# Substitutions in a minibinder against a GIY-YIG nuclease family protein

The target is a GIY-YIG nuclease family protein from Betaproteobacteria.

Target sequence: MDTGSYYVFGLGSGADDLHYIGWTEKSPGREPQQIYSDLAGSGRDDVARWVTQALDSGAIDIFEIETARSAEDARECAQFWGEYYRWLGLEVKAVLC

Starting binder sequence: SGLSADEPPRMVLAAPVESLAEARAFMAEVLRMQGRDPYDEEEVDEAVDILHLMKEHDRRRQQ

Modelled complex:
Amino acid sequence: MDTGSYYVFGLGSGADDLHYIGWTEKSPGREPQQIYSDLAGSGRDDVARWVTQALDSGAIDIFEIETARSAEDARECAQFWGEYYRWLGLEVKAVLC
Amino acid sequence: SGLSADEPPRMVLAAPVESLAEARAFMAEVLRMQGRDPYDEEEVDEAVDILHLMKEHDRRRQQ
């Protein structure tokens, strides 16, 4: 059963830049700024630096890929979508699980 | 044609694919639609791997 409380997202800076795939308990459509803040403050220095720079430049965008039933399900979904988008030719730098 | 972060592409997997030959033929057509080389064996092999990952993903979502 899908409860809709886990969101798998794509994060990038334009039409051909899908930089990260991840998941969150916050809605990308309703709370994008909160997700950006979480990532900018994360313990992953590369992610925090990228998000901070993308926010500063104004070239940041996030979209919901699908909902998941649990954190474990969200992680598996994010890993799959990372493989899929990389196959499509996007340079997905990391899958944030 | 590029990939948009706002509108993630989705492959249409309506037809059943029962054999490796059918999977390769189907994915070669998908590659052509994406502007990629449908005769590049590595590209087709990777595309078939993606097809299998997508089917597994869909199966997990149904259970």

All structures and outcomes here are computed predictions, not measurements.

## Leu3Ile

Binder Leu3, in the N-terminal loop, has no consistent contact with the target. The calculation is indifferent to isoleucine, so the starting design remains the current lead. Ile3 only grazes target Asp16, probably too lightly to matter.

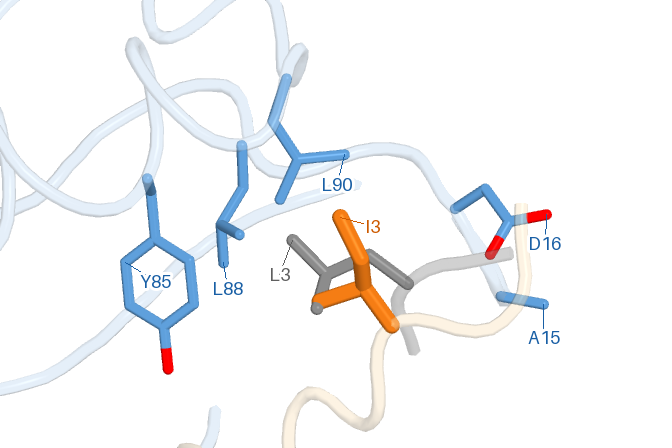
Leu3Ile with target Asp16, Tyr85 and Leu88, showing the old side chain in gray, the new one in orange and target residues in blue. Throughout, dashed lines are the polar contacts of just the one model drawn; the text counts only contacts that most of the models share.

## Pro8Val

Pro8, in the binder's first helix, rests against target Phe63 and Tyr85. Valine is favored by the calculation, and this candidate becomes the current lead. The binder shifts, bringing Val8 against target Tyr84 and binder Pro9 against target Trp81. The benefit may come from this new seating as much as from valine itself.

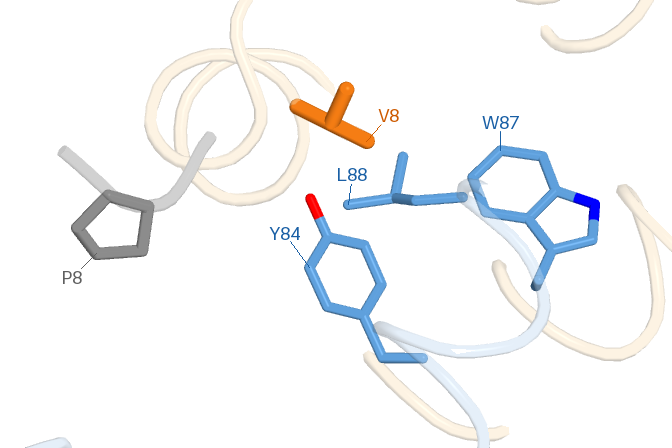
Pro8Val with target Tyr84, Trp87 and Leu88, the old binder superimposed on the new pose.

## Ile50Phe

In the binder's third helix, Ile50 lies against target Tyr84 and Trp87. Phenylalanine is expected to hurt badly. The binder can no longer be placed reliably, perhaps because a rigid ring does not fit beside these aromatic side chains.

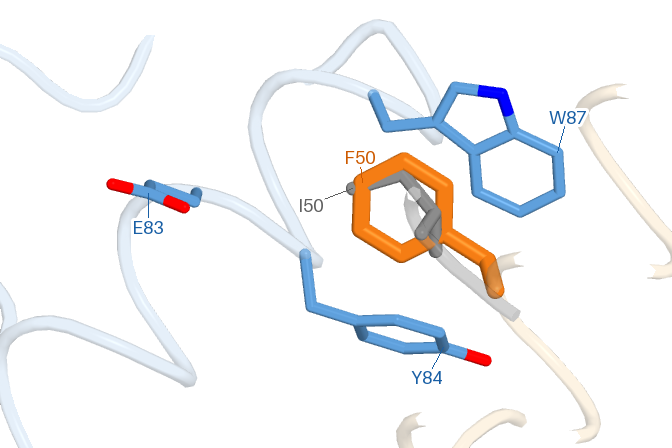
Ile50Phe with target Glu83, Tyr84 and Trp87.

## Arg60Pro

Near the end of the third helix, binder Arg60 forms salt bridges with target Asp73 and Glu76. The calculation strongly disfavors proline and yields no dependable pose. Proline removes both the positive charge and a backbone hydrogen bond donor, and either loss could contribute.

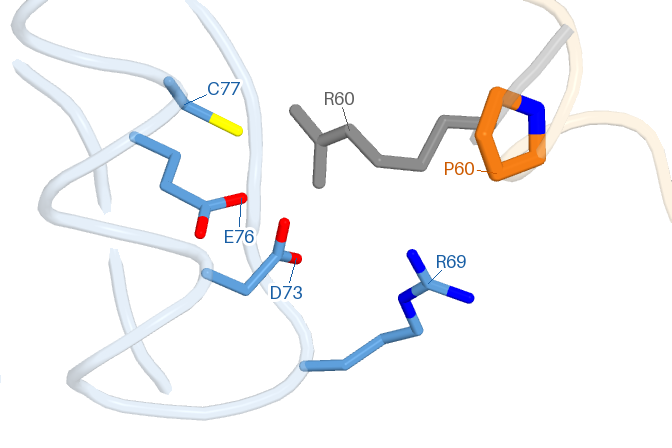
Arg60Pro with target Arg69, Asp73 and Glu76.

## Ile50Met

Methionine replaces binder Ile50, whose branched side chain meets target Tyr84 and Trp87. The prediction is essentially unchanged, and the current lead keeps isoleucine. Met50 retains those partners and reaches target Glu83, while binder Arg61 comes near the similarly charged target Arg69. A flexible hydrophobic chain appears to be tolerated here.

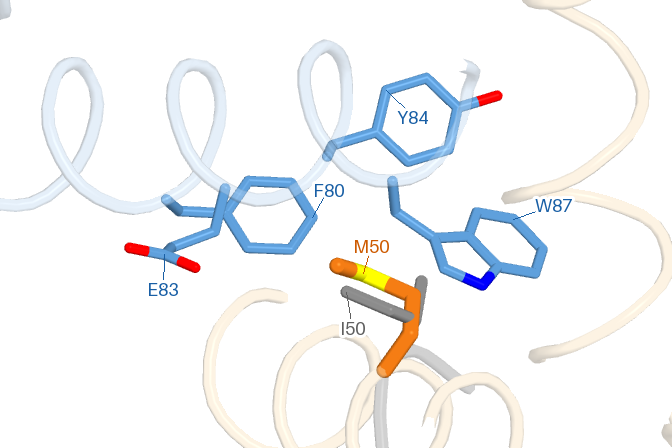
Ile50Met with target Phe80, Glu83, Tyr84 and Trp87.

## Ala5Leu

Binder Ala5, in the first helix, makes a backbone hydrogen bond to target Tyr84 and sits against target Tyr85. Leucine is expected to hurt. Its complex is too uncertain for contacts to be read, but the larger side chain may obstruct the close approach that alanine allows.

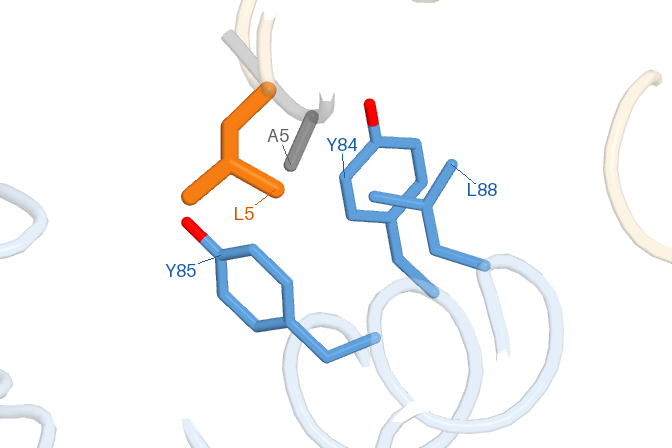
Ala5Leu with target Tyr84, Tyr85 and Leu88.

## Arg60Asn

This candidate puts asparagine in place of binder Arg60, the charged partner of target Asp73 and Glu76. It is disfavored by the calculation. Asn60 merely brushes target Arg69, which binder Arg61 also approaches. A short, neutral amide cannot form the salt bridges, which likely accounts for the decline.

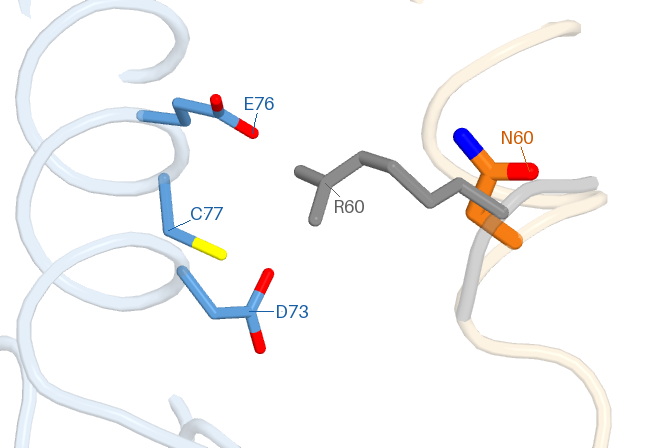
Arg60Asn with target Asp73, Glu76 and Cys77.

## Gln34Asn

Gln34, in the binder's second helix, has only glancing contact with target Trp87 and Leu88. Shortening it to asparagine is expected to hurt greatly, and no reliable arrangement of the complex emerges. Such light contacts do not explain so large an effect.

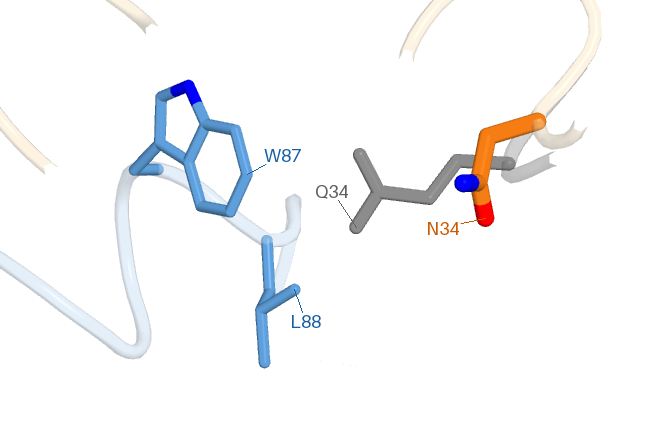
Gln34Asn with target Trp87 and Leu88.

## Met54Gln

Binder Met54 extends from the third helix onto target Phe80 and Tyr84. Glutamine is heavily disfavored, leaving the binder's placement uncertain. The side chains are similar in length, so the likely problem is polarity: an amide pressed against these rings would give up water with little in return.

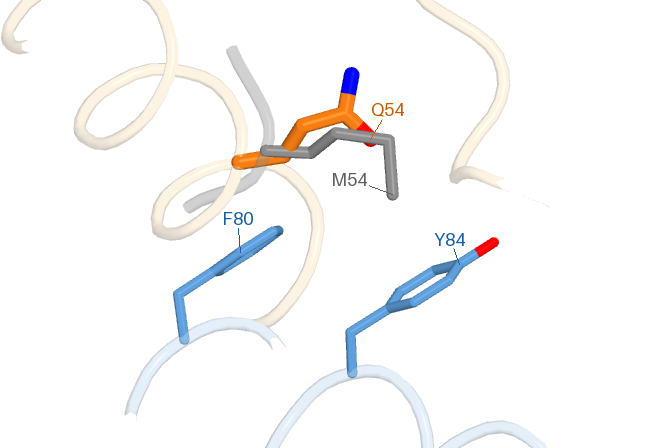
Met54Gln with target Phe80 and Tyr84.

## Ile50Gln

Glutamine takes the place of binder Ile50 beside target Tyr84 and Trp87. The calculation disfavors it by a wide margin and gives no trustworthy pose. Since the similarly shaped methionine is tolerated, this position appears to need a nonpolar side chain.

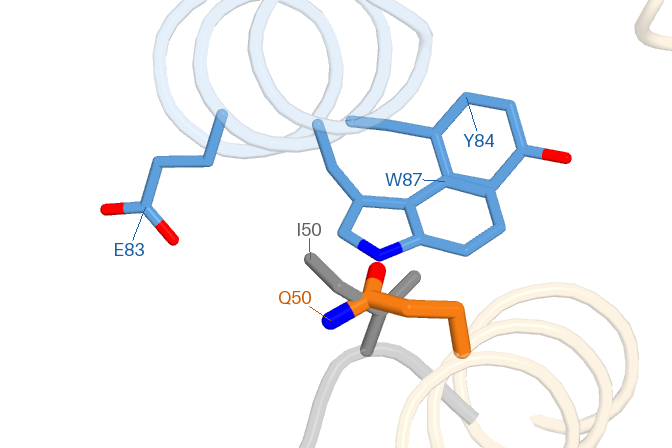
Ile50Gln with target Glu83, Tyr84 and Trp87.

## Arg60Lys

Binder Arg60, paired with target Asp73 and Glu76, becomes lysine. The substitution is expected to hurt. Lys60 keeps the Glu76 salt bridge and makes a backbone hydrogen bond to target Arg69, but loses Asp73, and binder Arg61 again nears Arg69. Arginine's broad guanidinium group may span the acidic pair better than lysine's amine.

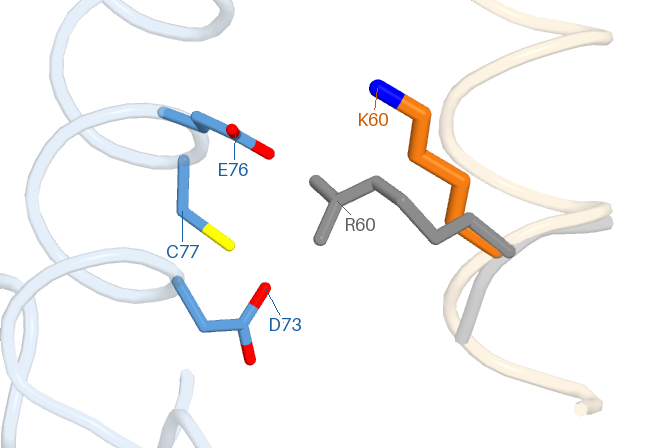
Arg60Lys with target Asp73, Glu76 and Cys77.

## Pro9Tyr

Pro9, in the binder's first helix, touches target Trp81 and Tyr84. Tyrosine is expected to help, making Pro8Val/Pro9Tyr the current lead. Tyr9 keeps those contacts, adds target Phe80 and forms a backbone hydrogen bond to Tyr84, while binder Val8 gains target Trp87. The larger ring probably covers this aromatic surface more fully than proline can.

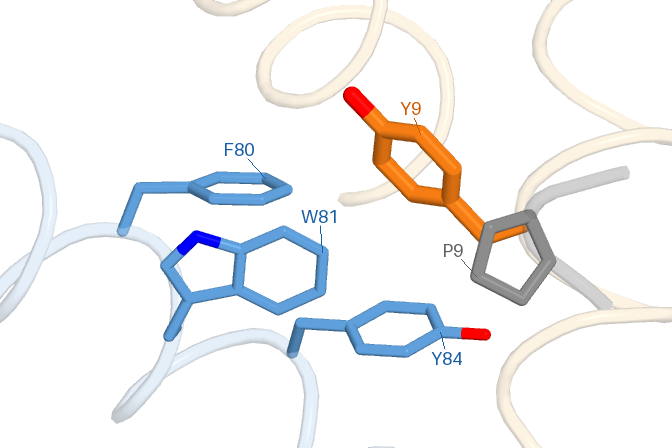
Pro9Tyr with target Phe80, Trp81 and Tyr84.

## Ala5Gln

Glutamine replaces binder Ala5, which still touches target Tyr85 and has its backbone hydrogen bond to target Tyr84. The calculation disfavors this candidate. Gln5 preserves both interactions and adds target Leu88, so the contacts offer no clear cause. As with leucine, extra bulk may be the cost.

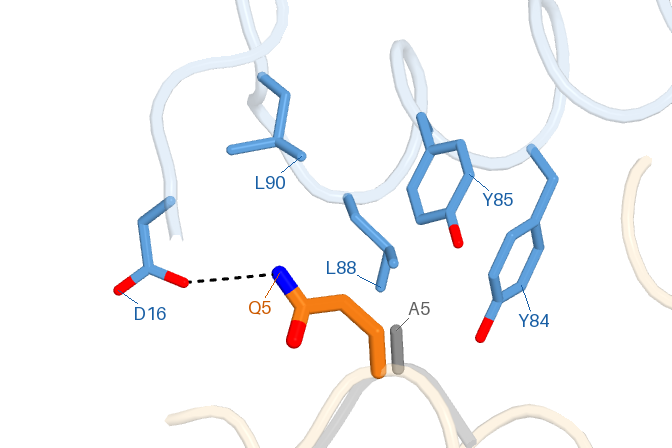
Ala5Gln with target Tyr84, Tyr85 and Leu88.

## His57Trp

On the third helix, binder His57 hydrogen bonds to target Glu66 and nestles against target Cys77 and Phe80. Tryptophan is expected to hurt severely. Trp57 nevertheless keeps all these interactions and also meets target Glu76. Lost contacts cannot explain the result, though the larger indole may crowd a site suited to histidine.

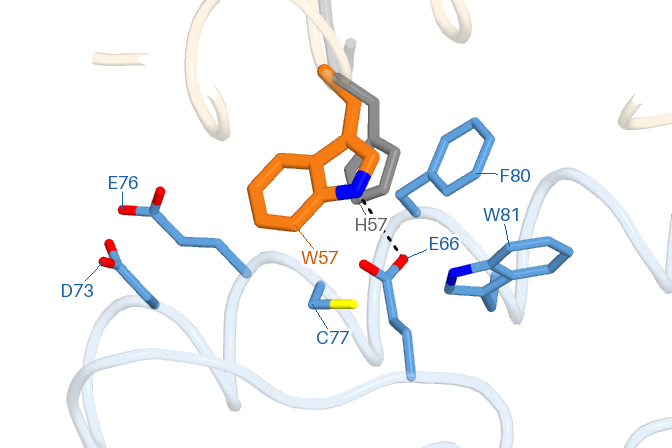
His57Trp with target Glu66, Glu76, Cys77 and Phe80.

## Arg60Lys on Pro8Val/Pro9Tyr

In the current lead, binder Arg60 has a salt bridge to target Glu76 alone. Lysine is about neutral in the calculation this time and is not carried forward. Lys60 only skims target Arg69 and Glu76. With no bridge to target Asp73 beforehand, there may be less to lose.

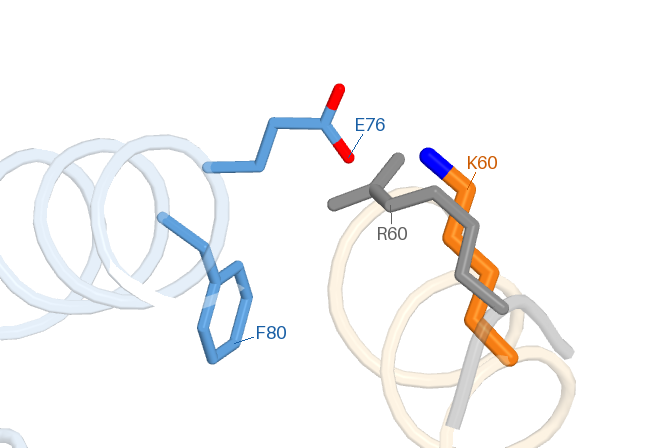
Arg60Lys with target Glu76 and Phe80.

## Val8Arg

Binder Val8 now leans on target Tyr84 and Trp87. Arginine is strongly disfavored. Arg8 finds no stable partner, and target Tyr84 loses both its backbone hydrogen bond with binder Ala5 and its contact with binder Ile50. A long, charged side chain probably suits this hydrophobic patch poorly and unsettles the surrounding interface.

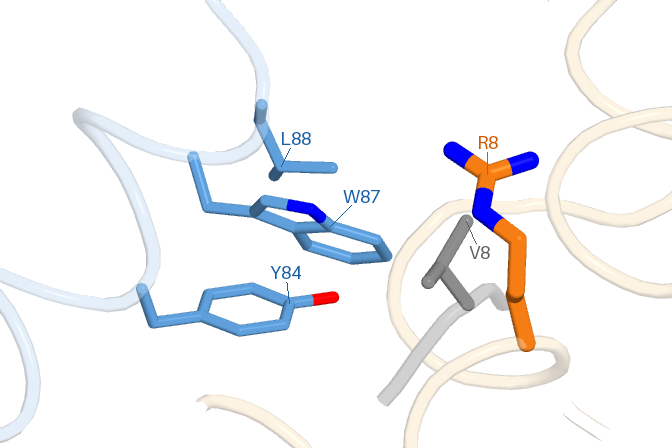
Val8Arg with target Tyr84, Trp87 and Leu88.

## Ala5Tyr

This candidate places tyrosine at binder Ala5, which contacts target Tyr84 and Tyr85. It is expected to hurt. Tyr5 keeps the backbone hydrogen bond to Tyr84, hydrogen bonds to target Asp16 and reaches target Leu88 and Leu90. However, it leaves Tyr85, and binder Val8 parts from Tyr84. Together with leucine and glutamine, this suggests that small size matters more here than added contacts.

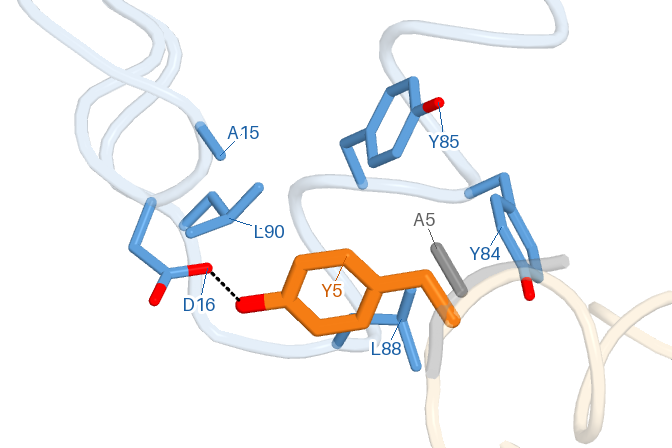
Ala5Tyr with target Asp16, Tyr84, Tyr85, Leu88 and Leu90.

## Ile50Met on Pro8Val/Pro9Tyr

Binder Ile50, still against target Tyr84 and Trp87, again becomes methionine. The calculation now favors the substitution, and it joins the current lead. Met50 adds target Glu83 as before, and binder Met54 gains target Trp87, although binder Val8 loses Tyr84. Methionine's flexibility may let it follow the aromatic surface in a way phenylalanine cannot. The earlier methionine candidate differs only at binder position 9, so the benefit appears to depend on Tyr9.

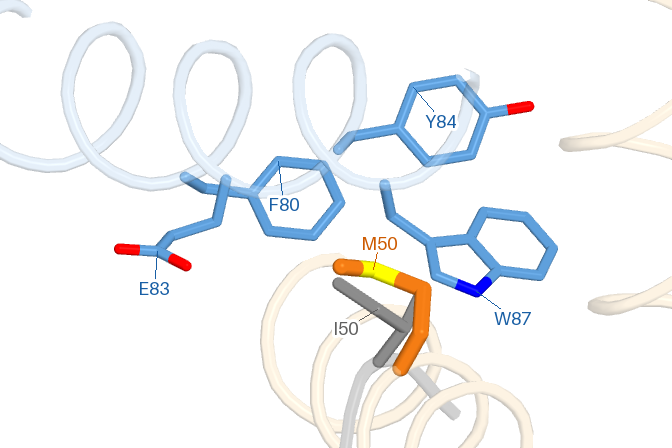
Ile50Met with target Phe80, Glu83, Tyr84 and Trp87.

## Arg60Pro on Pro8Val/Pro9Tyr/Ile50Met

Here binder Arg60 bridges target Asp73 and Glu76 and has a backbone hydrogen bond to target Arg69. Proline is disfavored, though less sharply than before, and the current lead stands. Pro60 makes only faint contact with Arg69. Binder Arg61 and Gln63 lose their backbone hydrogen bonds to that residue, and Arg61 no longer lies against target Glu66. Besides removing a charge, proline likely distorts the end of the helix.

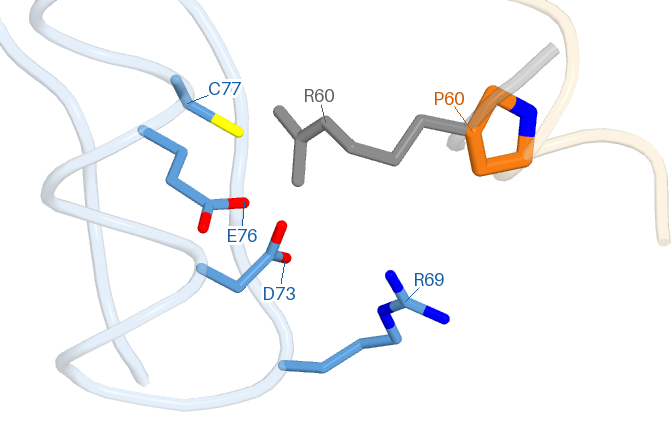
Arg60Pro with target Arg69, Asp73, Glu76 and Cys77.

## Pro8Val/Pro9Tyr/Ile50Met

The best design overall carries Pro8Val/Pro9Tyr/Ile50Met. The calculation strongly favors it over the start and models its interface with confidence.

Final binder sequence: SGLSADEVYRMVLAAPVESLAEARAFMAEVLRMQGRDPYDEEEVDEAVDMLHLMKEHDRRRQQ

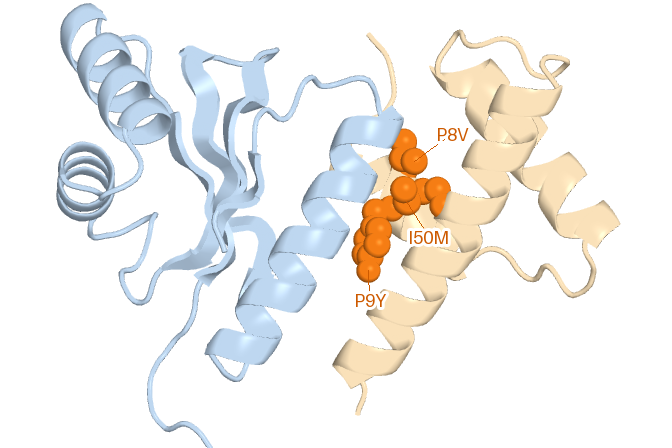
The whole complex, with the target in pale blue, the binder in pale orange and the Pro8Val/Pro9Tyr/Ile50Met side chains as orange spheres.

## What the target wants from a binder

The predictions favor hydrophobic coverage of the target's helical face at Phe80, Trp81, Tyr84, Tyr85, Trp87 and Leu88. On the binder's first helix, that means a small alanine at position 5, a compact valine at 8 and an aromatic tyrosine at 9. On the third helix, it means flexible, nonpolar methionine at 54 and, with Tyr9 present, at 50. Binder Met27, Arg36 and Ala47 also contact target Trp87, but no substitution tests them.

At the neighboring acidic patch, the predictions favor keeping binder His57 against target Glu66 and binder Arg60 against target Asp73 and Glu76. Lysine at 60 is at best neutral. Binder Arg61 forms salt bridges with target Glu66 and Asp73 and is likewise untested.

The calculation argues against larger side chains at binder position 5, arginine at 8, glutamine at 50 or 54, phenylalanine at 50, tryptophan at 57, and asparagine or proline at 60. It also favors retaining binder Gln34 over asparagine, despite how little of the target that residue touches.